# Design review: a nanobody against a *Nocardioides* response regulator

The target was a response regulator transcription factor from *Nocardioides* sp.

Target sequence: MRETSHRDRDWGLSPRELEVLQMIGHGLSNVEICLRLHLSMNTIKTHIRTAYRRIGVNTRAKAVIWAYRNGLVEENAEWVEEASPDVGDTPTRNEA

Starting nanobody, numbered sequentially rather than by an antibody scheme: QVQLVESGGGLVQPRGSLRLSCAASGFVGSIIDMSWYRQAPGKEREMVSTITILTGSTNYSDSVKGRFTISRDNAKNTVYLHMNSLKPEDTAVYYCNAFMPKSSPWGQGTQVTVSS

All structures and outcomes were computed rather than measured, with each effect judged by comparing predicted interfaces.

## Design 1: Ile32Trp

Ile32Trp was predicted to impair binding relative to the starting nanobody, the first baseline. Ile32, in CDR1, had rested against target Met23 and His26, whereas the variant could not be placed on the target with confidence. An indole ring may have been too bulky for a site that accommodated a compact aliphatic side chain. Ile32 was retained.

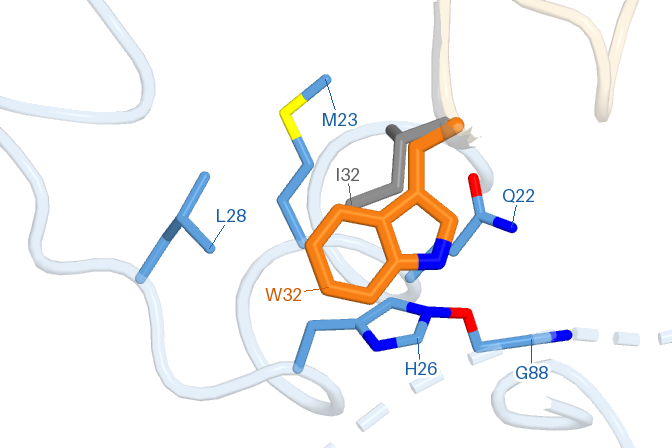
Ile32Trp laid onto the baseline pose near target Met23 and His26, with the old side chain in gray, the new one in orange and target residues in blue. These views use one predicted model apiece and draw its polar contacts as dashes; the discussion ignores those that don't recur across predictions.

## Design 2: Phe99Ile

The prediction for Phe99Ile was a probable impairment. Phe99, in CDR3, had packed against target Leu28 and Arg36, and no reliable pose emerged with isoleucine. A flat aromatic ring can lie against both a leucine and an arginine's guanidinium group, which a branched aliphatic chain may have been unable to mimic. The baseline was unchanged.

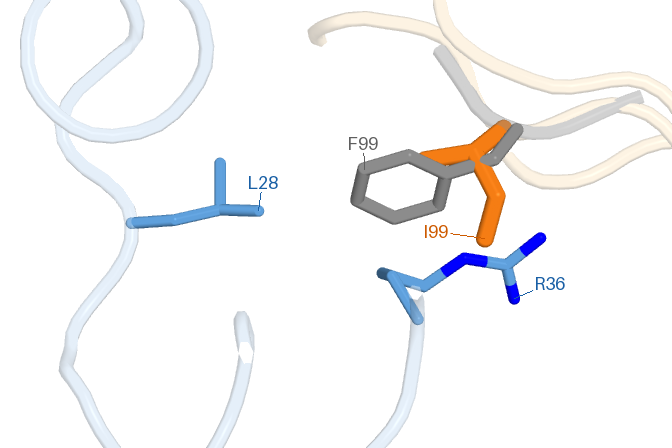
Phe99Ile superimposed on the baseline pose beside target Leu28 and Arg36.

## Design 3: Thr52Ile

All told, the Thr52Ile variant was predicted to bind more strongly. In CDR2, Thr52 had both touched and hydrogen-bonded to target Glu19. Isoleucine gave up the bond, kept the packing and also reached target Leu37. The pose shifted, and binder Asn59 lost its hydrogen bond to the backbone of that leucine.

The added nonpolar contact plausibly outweighed the lost bonds, whose partners could also be satisfied by water. Thr52Ile was carried into the new baseline.

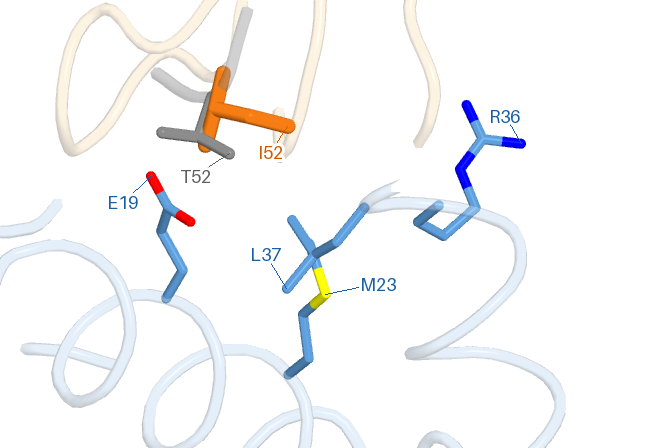
Thr52Ile with target Glu19, Met23, Arg36 and Leu37.

## Design 4: Phe27Gln/Val28Phe/Phe99Arg

Phe27Gln/Val28Phe/Phe99Arg appeared to impair predicted binding severely. In CDR1, Phe27 had lain against target Glu75 and Asn76, and Val28 against target Trp79, while CDR3's Phe99 met target Leu28 and Arg36. The variant had no dependable pose. Putting an arginine beside target Arg36 may have caused repulsion, but its effect could not be separated from the CDR1 changes. None was kept.

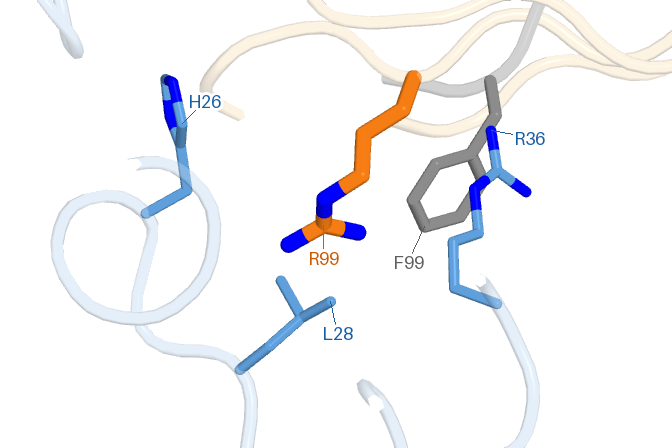
Phe99Arg with target His26, Leu28 and Arg36.

## Design 5: Thr55Tyr

For Thr55Tyr, the computed result was a probable impairment. Thr55, in CDR2, had packed against target Pro15 and Glu19 and hydrogen-bonded to the glutamate. Tyrosine kept that packing and reached target Arg7, but lost the bond. In the shifted pose, binder Ile52 also met target Met23, and the backbone of binder Ser57 bonded to target Glu19.

These additions did not compensate, suggesting that a hydroxyl held close to the backbone suited this position better than a long aromatic side chain. Thr55 stayed.

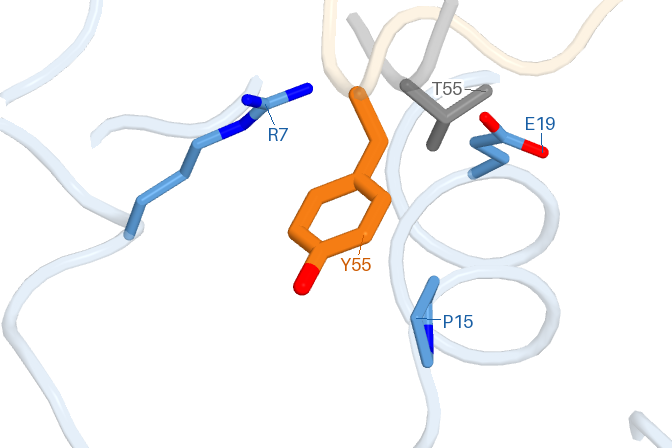
Thr55Tyr beside target Arg7, Pro15 and Glu19.

## Design 6: Met34Thr/Leu54Phe/Thr55Asp

Overall, the Met34Thr/Leu54Phe/Thr55Asp variant was expected to bind far more weakly. CDR1's Met34 had no persistent target contact in this baseline. In CDR2, Leu54 had nestled among target Leu18, Gln22 and Leu72, and Thr55 had engaged target Pro15 and Glu19.

The variant's placement was uncertain. Aspartate may have repelled target Glu19, and phenylalanine may have crowded the leucine's site, but neither was tested alone. The baseline stood.

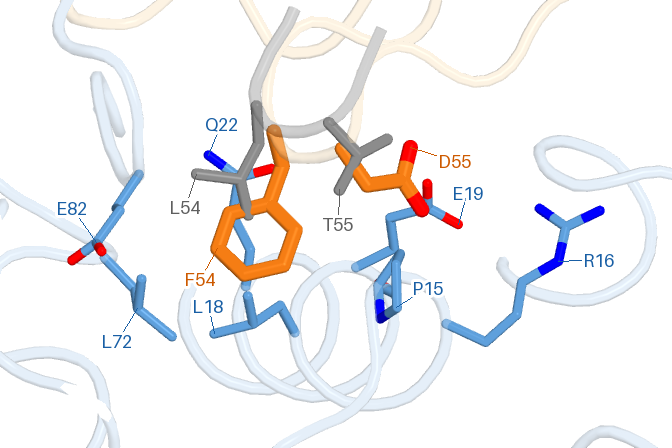
Leu54Phe and Thr55Asp laid onto the baseline pose among target Pro15, Leu18, Glu19, Gln22 and Leu72.

## Design 7: Asp33Ala

Asp33Ala was predicted to weaken binding. Asp33, in CDR1, had formed a salt bridge with target Arg36, while alanine made no lasting contact. The binder moved, gaining hydrogen bonds from its Asn59 to target Arg16 and the Leu37 backbone, and from its Ser104 to target Arg36. These apparently did not replace a carboxylate paired with the arginine's positive charge. Asp33 was retained.

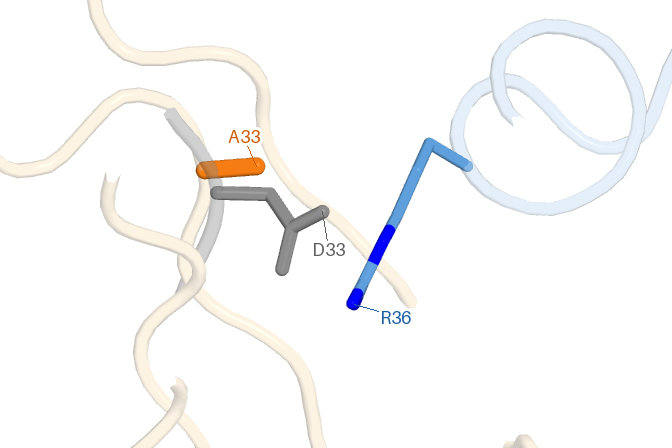
Asp33Ala with target Arg36.

## Design 8: Leu54Tyr

The modelled effect of Leu54Tyr was a large impairment. This CDR2 leucine had contacted target Leu18, Gln22 and Leu72, and its replacement left no credible pose. The mostly nonpolar site probably had little room for a rigid ring or little to offer its hydroxyl. That reading also fitted Design 6, which included phenylalanine here. Leu54 stayed.

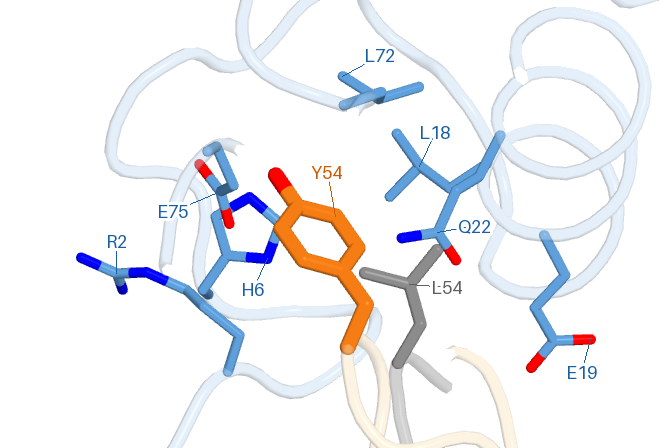
Leu54Tyr with target residues including Leu18, Glu19, Gln22 and Leu72.

## Design 9: Phe27Leu

On balance, the Phe27Leu variant was predicted to bind more strongly. The CDR1 phenylalanine had packed against target Glu75 and Asn76, which leucine only grazed. The pose shifted, and binder Lys102 gained a salt bridge with target Glu75.

The benefit may therefore have been indirect, with a smaller side chain letting the binder settle differently against this acidic loop. Phe27Leu joined Thr52Ile in the baseline.

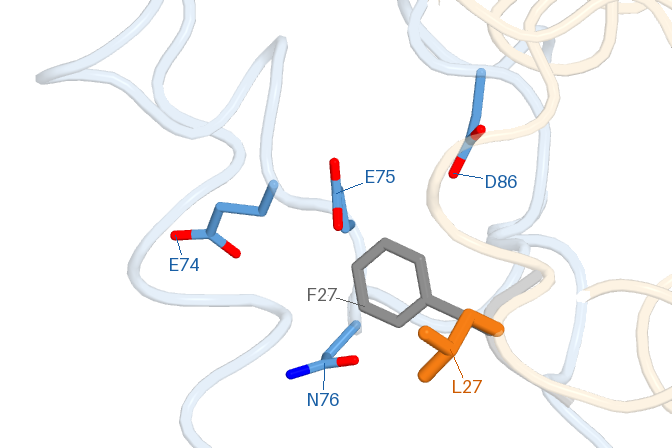
Phe27Leu near target Glu74, Glu75 and Asn76.

## Design 10: Ser30Ala/Asp33Thr/Ser35Tyr

Ser30Ala/Asp33Thr/Ser35Tyr, all in CDR1, appeared to reduce predicted binding sharply. Ser30 had touched target Glu75 and shared a backbone hydrogen bond with it. Asp33 had paired with target Arg36, which Ser35 only brushed. The variant yielded no trustworthy complex. Losing the salt bridge probably contributed, given Asp33Ala, although the bulk of tyrosine or the change at position 30 could also have mattered. All were dropped.

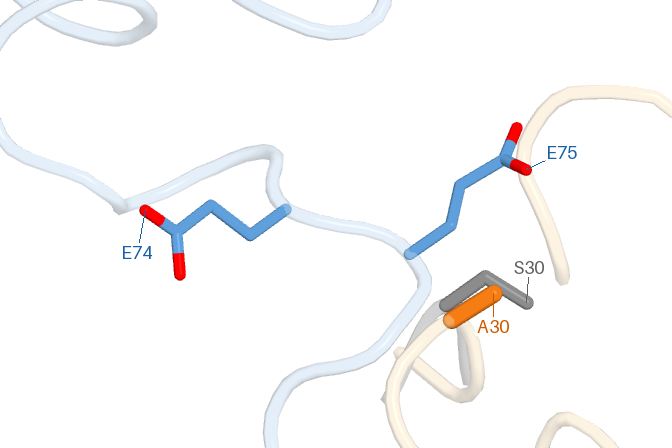
Ser30Ala superimposed on the baseline pose beside target Glu74 and Glu75.

## Design 11: Gly29Arg/Ser30Val/Asn59Asp

For Gly29Arg/Ser30Val/Asn59Asp, the prediction was a large impairment. In CDR1, Gly29 and Ser30 had made backbone-to-backbone hydrogen bonds with target Ala77 and Glu75, respectively. Both replacements instead packed against target Glu74, with Arg29 adding a salt bridge. In CDR2, Asp59 still touched target His38 but lacked asparagine's hydrogen bond to it. As the pose moved, binder Val28 and Ile31 lost contact with target Trp79.

A new charge pair may have been a poor exchange for backbone pairing along the target loop, though no single mutation could be blamed. The baseline was unchanged.

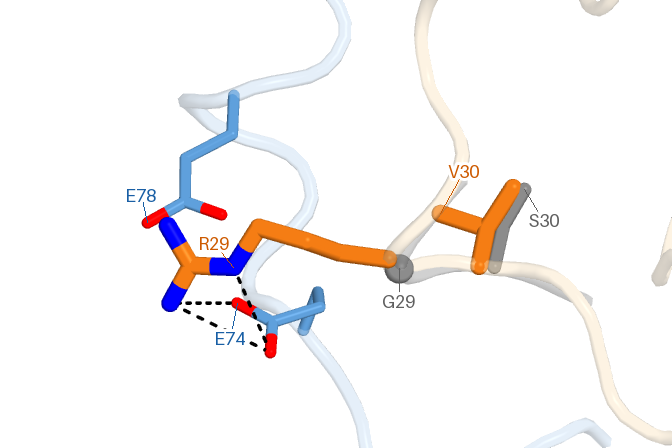
Gly29Arg and Ser30Val near target Glu74 and Glu78, with the old binder laid onto the new pose.

## Design 12: Pro101Ala

All told, the Pro101Ala variant was predicted to bind about as well as the baseline. Alanine preserved this CDR3 position's packing against target His26, suggesting that a small nonpolar side chain sufficed. The pose shifted and binder Val28 and Ile31 parted from target Trp79, at no evident net cost. Pro101 was kept.

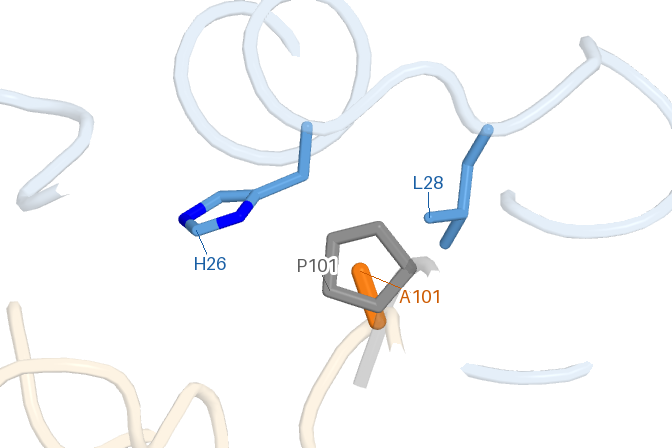
Pro101Ala with target His26 and Leu28.

## Design 13: Ile52Gly/Asn59Arg/Phe99Gln

Ile52Gly/Asn59Arg/Phe99Gln was predicted to impair binding greatly. In CDR2, Ile52 had contacted target Glu19 and Leu37, and Asn59 had bonded to target His38. CDR3's Phe99 had covered target Leu28 and Arg36. The variant could not be positioned reliably. Removing hydrophobic side chains from both loops was a plausible cause, while the arginine's part remained unknown. None was carried forward.

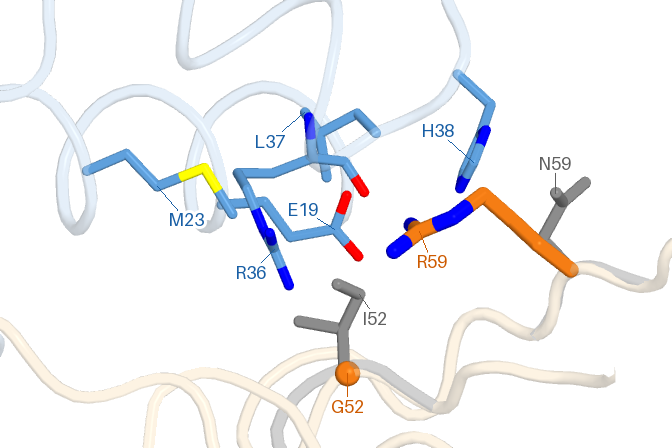
Asn59Arg and Ile52Gly laid onto the baseline pose near target Glu19, Leu37 and His38.

## Design 14: Val28Met

The computed verdict on Val28Met was a probable wash. Val28, in CDR1, had packed against target Trp79 and bonded to it through the backbone, whereas methionine found no stable partner. Binder Ile31, Met34 and Asn74 also lost their packing with that tryptophan as the pose shifted. The contacts did not explain why so much change cost so little. Val28 stayed.

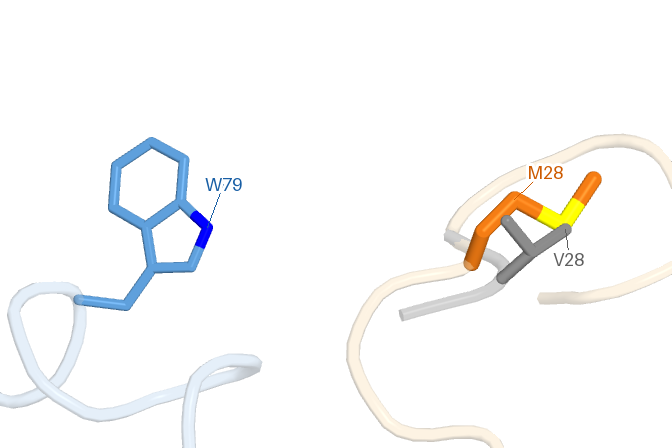
Val28Met with target Trp79.

## Design 15: Phe99Ala

Overall, the Phe99Ala variant was expected to bind more weakly. Alanine at this CDR3 position still touched target Arg36 but no longer reached target Leu28, and binder Lys102 lost its salt bridge with target Glu75. A methyl group presumably could not reproduce the ring's fit between its two partners. Phe99 was retained.

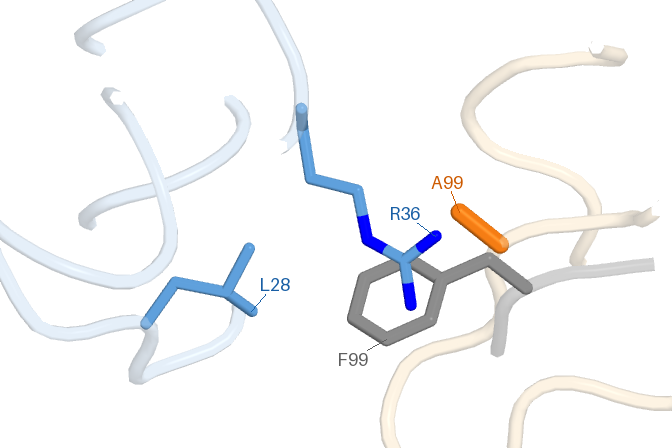
Phe99Ala beside target Leu28 and Arg36.

## Design 16: Ser30Gly/Ser35Gly/Asn59Tyr

Ser30Gly/Ser35Gly/Asn59Tyr appeared to improve predicted binding greatly. In CDR1, Gly30 kept the backbone hydrogen bond to target Glu75 without serine's packing, and Gly35 gave up a marginal contact with target Arg36. In CDR2, Tyr59 lay against target His38 without asparagine's hydrogen bond. Elsewhere, binder Pro101 gained contact with target Leu28, and binder Ile31 lost contact with target Trp79.

Tyrosine may have offered the histidine a broader surface, and the glycines may have eased the fit of CDR1, but the gain could be credited only to the set. All three entered the baseline.

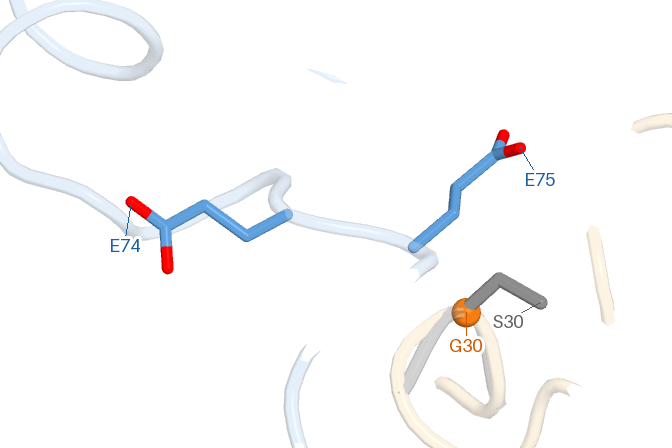
Ser30Gly near target Glu74 and Glu75.

## Design 17: Phe99Leu

For Phe99Leu, the prediction was a large impairment. Leucine kept this CDR3 position's contacts with target Leu28 and Arg36, but the pose shifted. Binder Tyr59 gained packing against target Leu37, while binder Val28 lost its hydrogen bond and packing with target Trp79, and binder Gly29 lost its backbone bond to target Glu75.

The ring's shape may have helped orient the whole binder, although the contacts did not fully explain the size of the loss. Phe99 stayed.

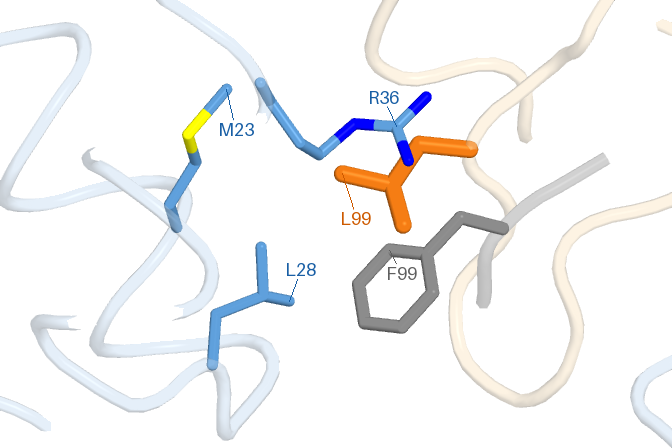
Phe99Leu with target Met23, Leu28 and Arg36.

## Phe27Leu/Ser30Gly/Ser35Gly/Thr52Ile/Asn59Tyr

Design 16, which carried these five mutations, was the best overall. Its interface was modelled with confidence, and it was predicted to bind far better than the starting nanobody.

Final sequence: QVQLVESGGGLVQPRGSLRLSCAASGLVGGIIDMGWYRQAPGKEREMVSTIIILTGSTYYSDSVKGRFTISRDNAKNTVYLHMNSLKPEDTAVYYCNAFMPKSSPWGQGTQVTVSS

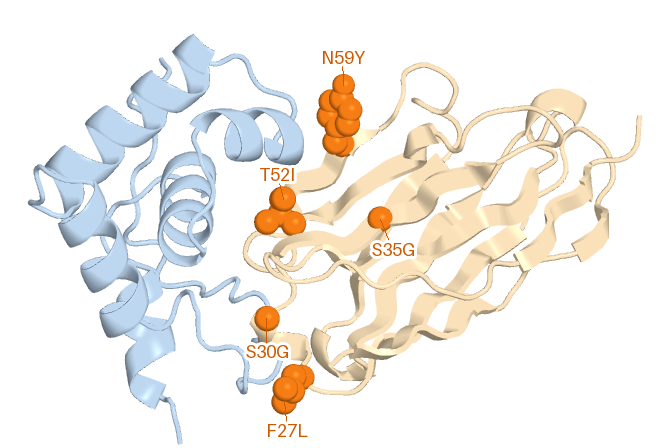
The final complex, with the target in pale blue, the binder in pale orange and side chains that differ from the start as orange spheres.

## What the predictions favored

Against the target's helical surface and adjoining loops, the predictions favored closely fitted hydrophobic side chains. These were binder Ile32 on target Met23 and His26, binder Ile52 on target Glu19 and Leu37, and binder Leu54 among target Leu18, Gln22 and Leu72. Binder position 99, facing target Leu28 and Arg36, preferred phenylalanine to isoleucine, alanine or leucine. The favored polar partners were binder Asp33 for target Arg36 and binder Thr55 for target Glu19. Binder position 101 accepted proline or alanine, and Tyr59 on target His38 was favored together with glycines at binder positions 30 and 35.

Along the target's acidic loop, the best design had leucine at binder position 27 and backbone hydrogen bonds from Gly29 and Gly30. Target Trp79 drew many contacts, but several were lost without a predicted penalty. Binder framework residues also met target Trp79 through Glu82, including Asp73 close to the like charge of target Glu81, and their contribution was untested.

The predictions argued against large aromatics at binder positions 32, 54 and 55, against removing the charge of Asp33, and against replacing the ring of Phe99, even with a side chain that touched the same target residues.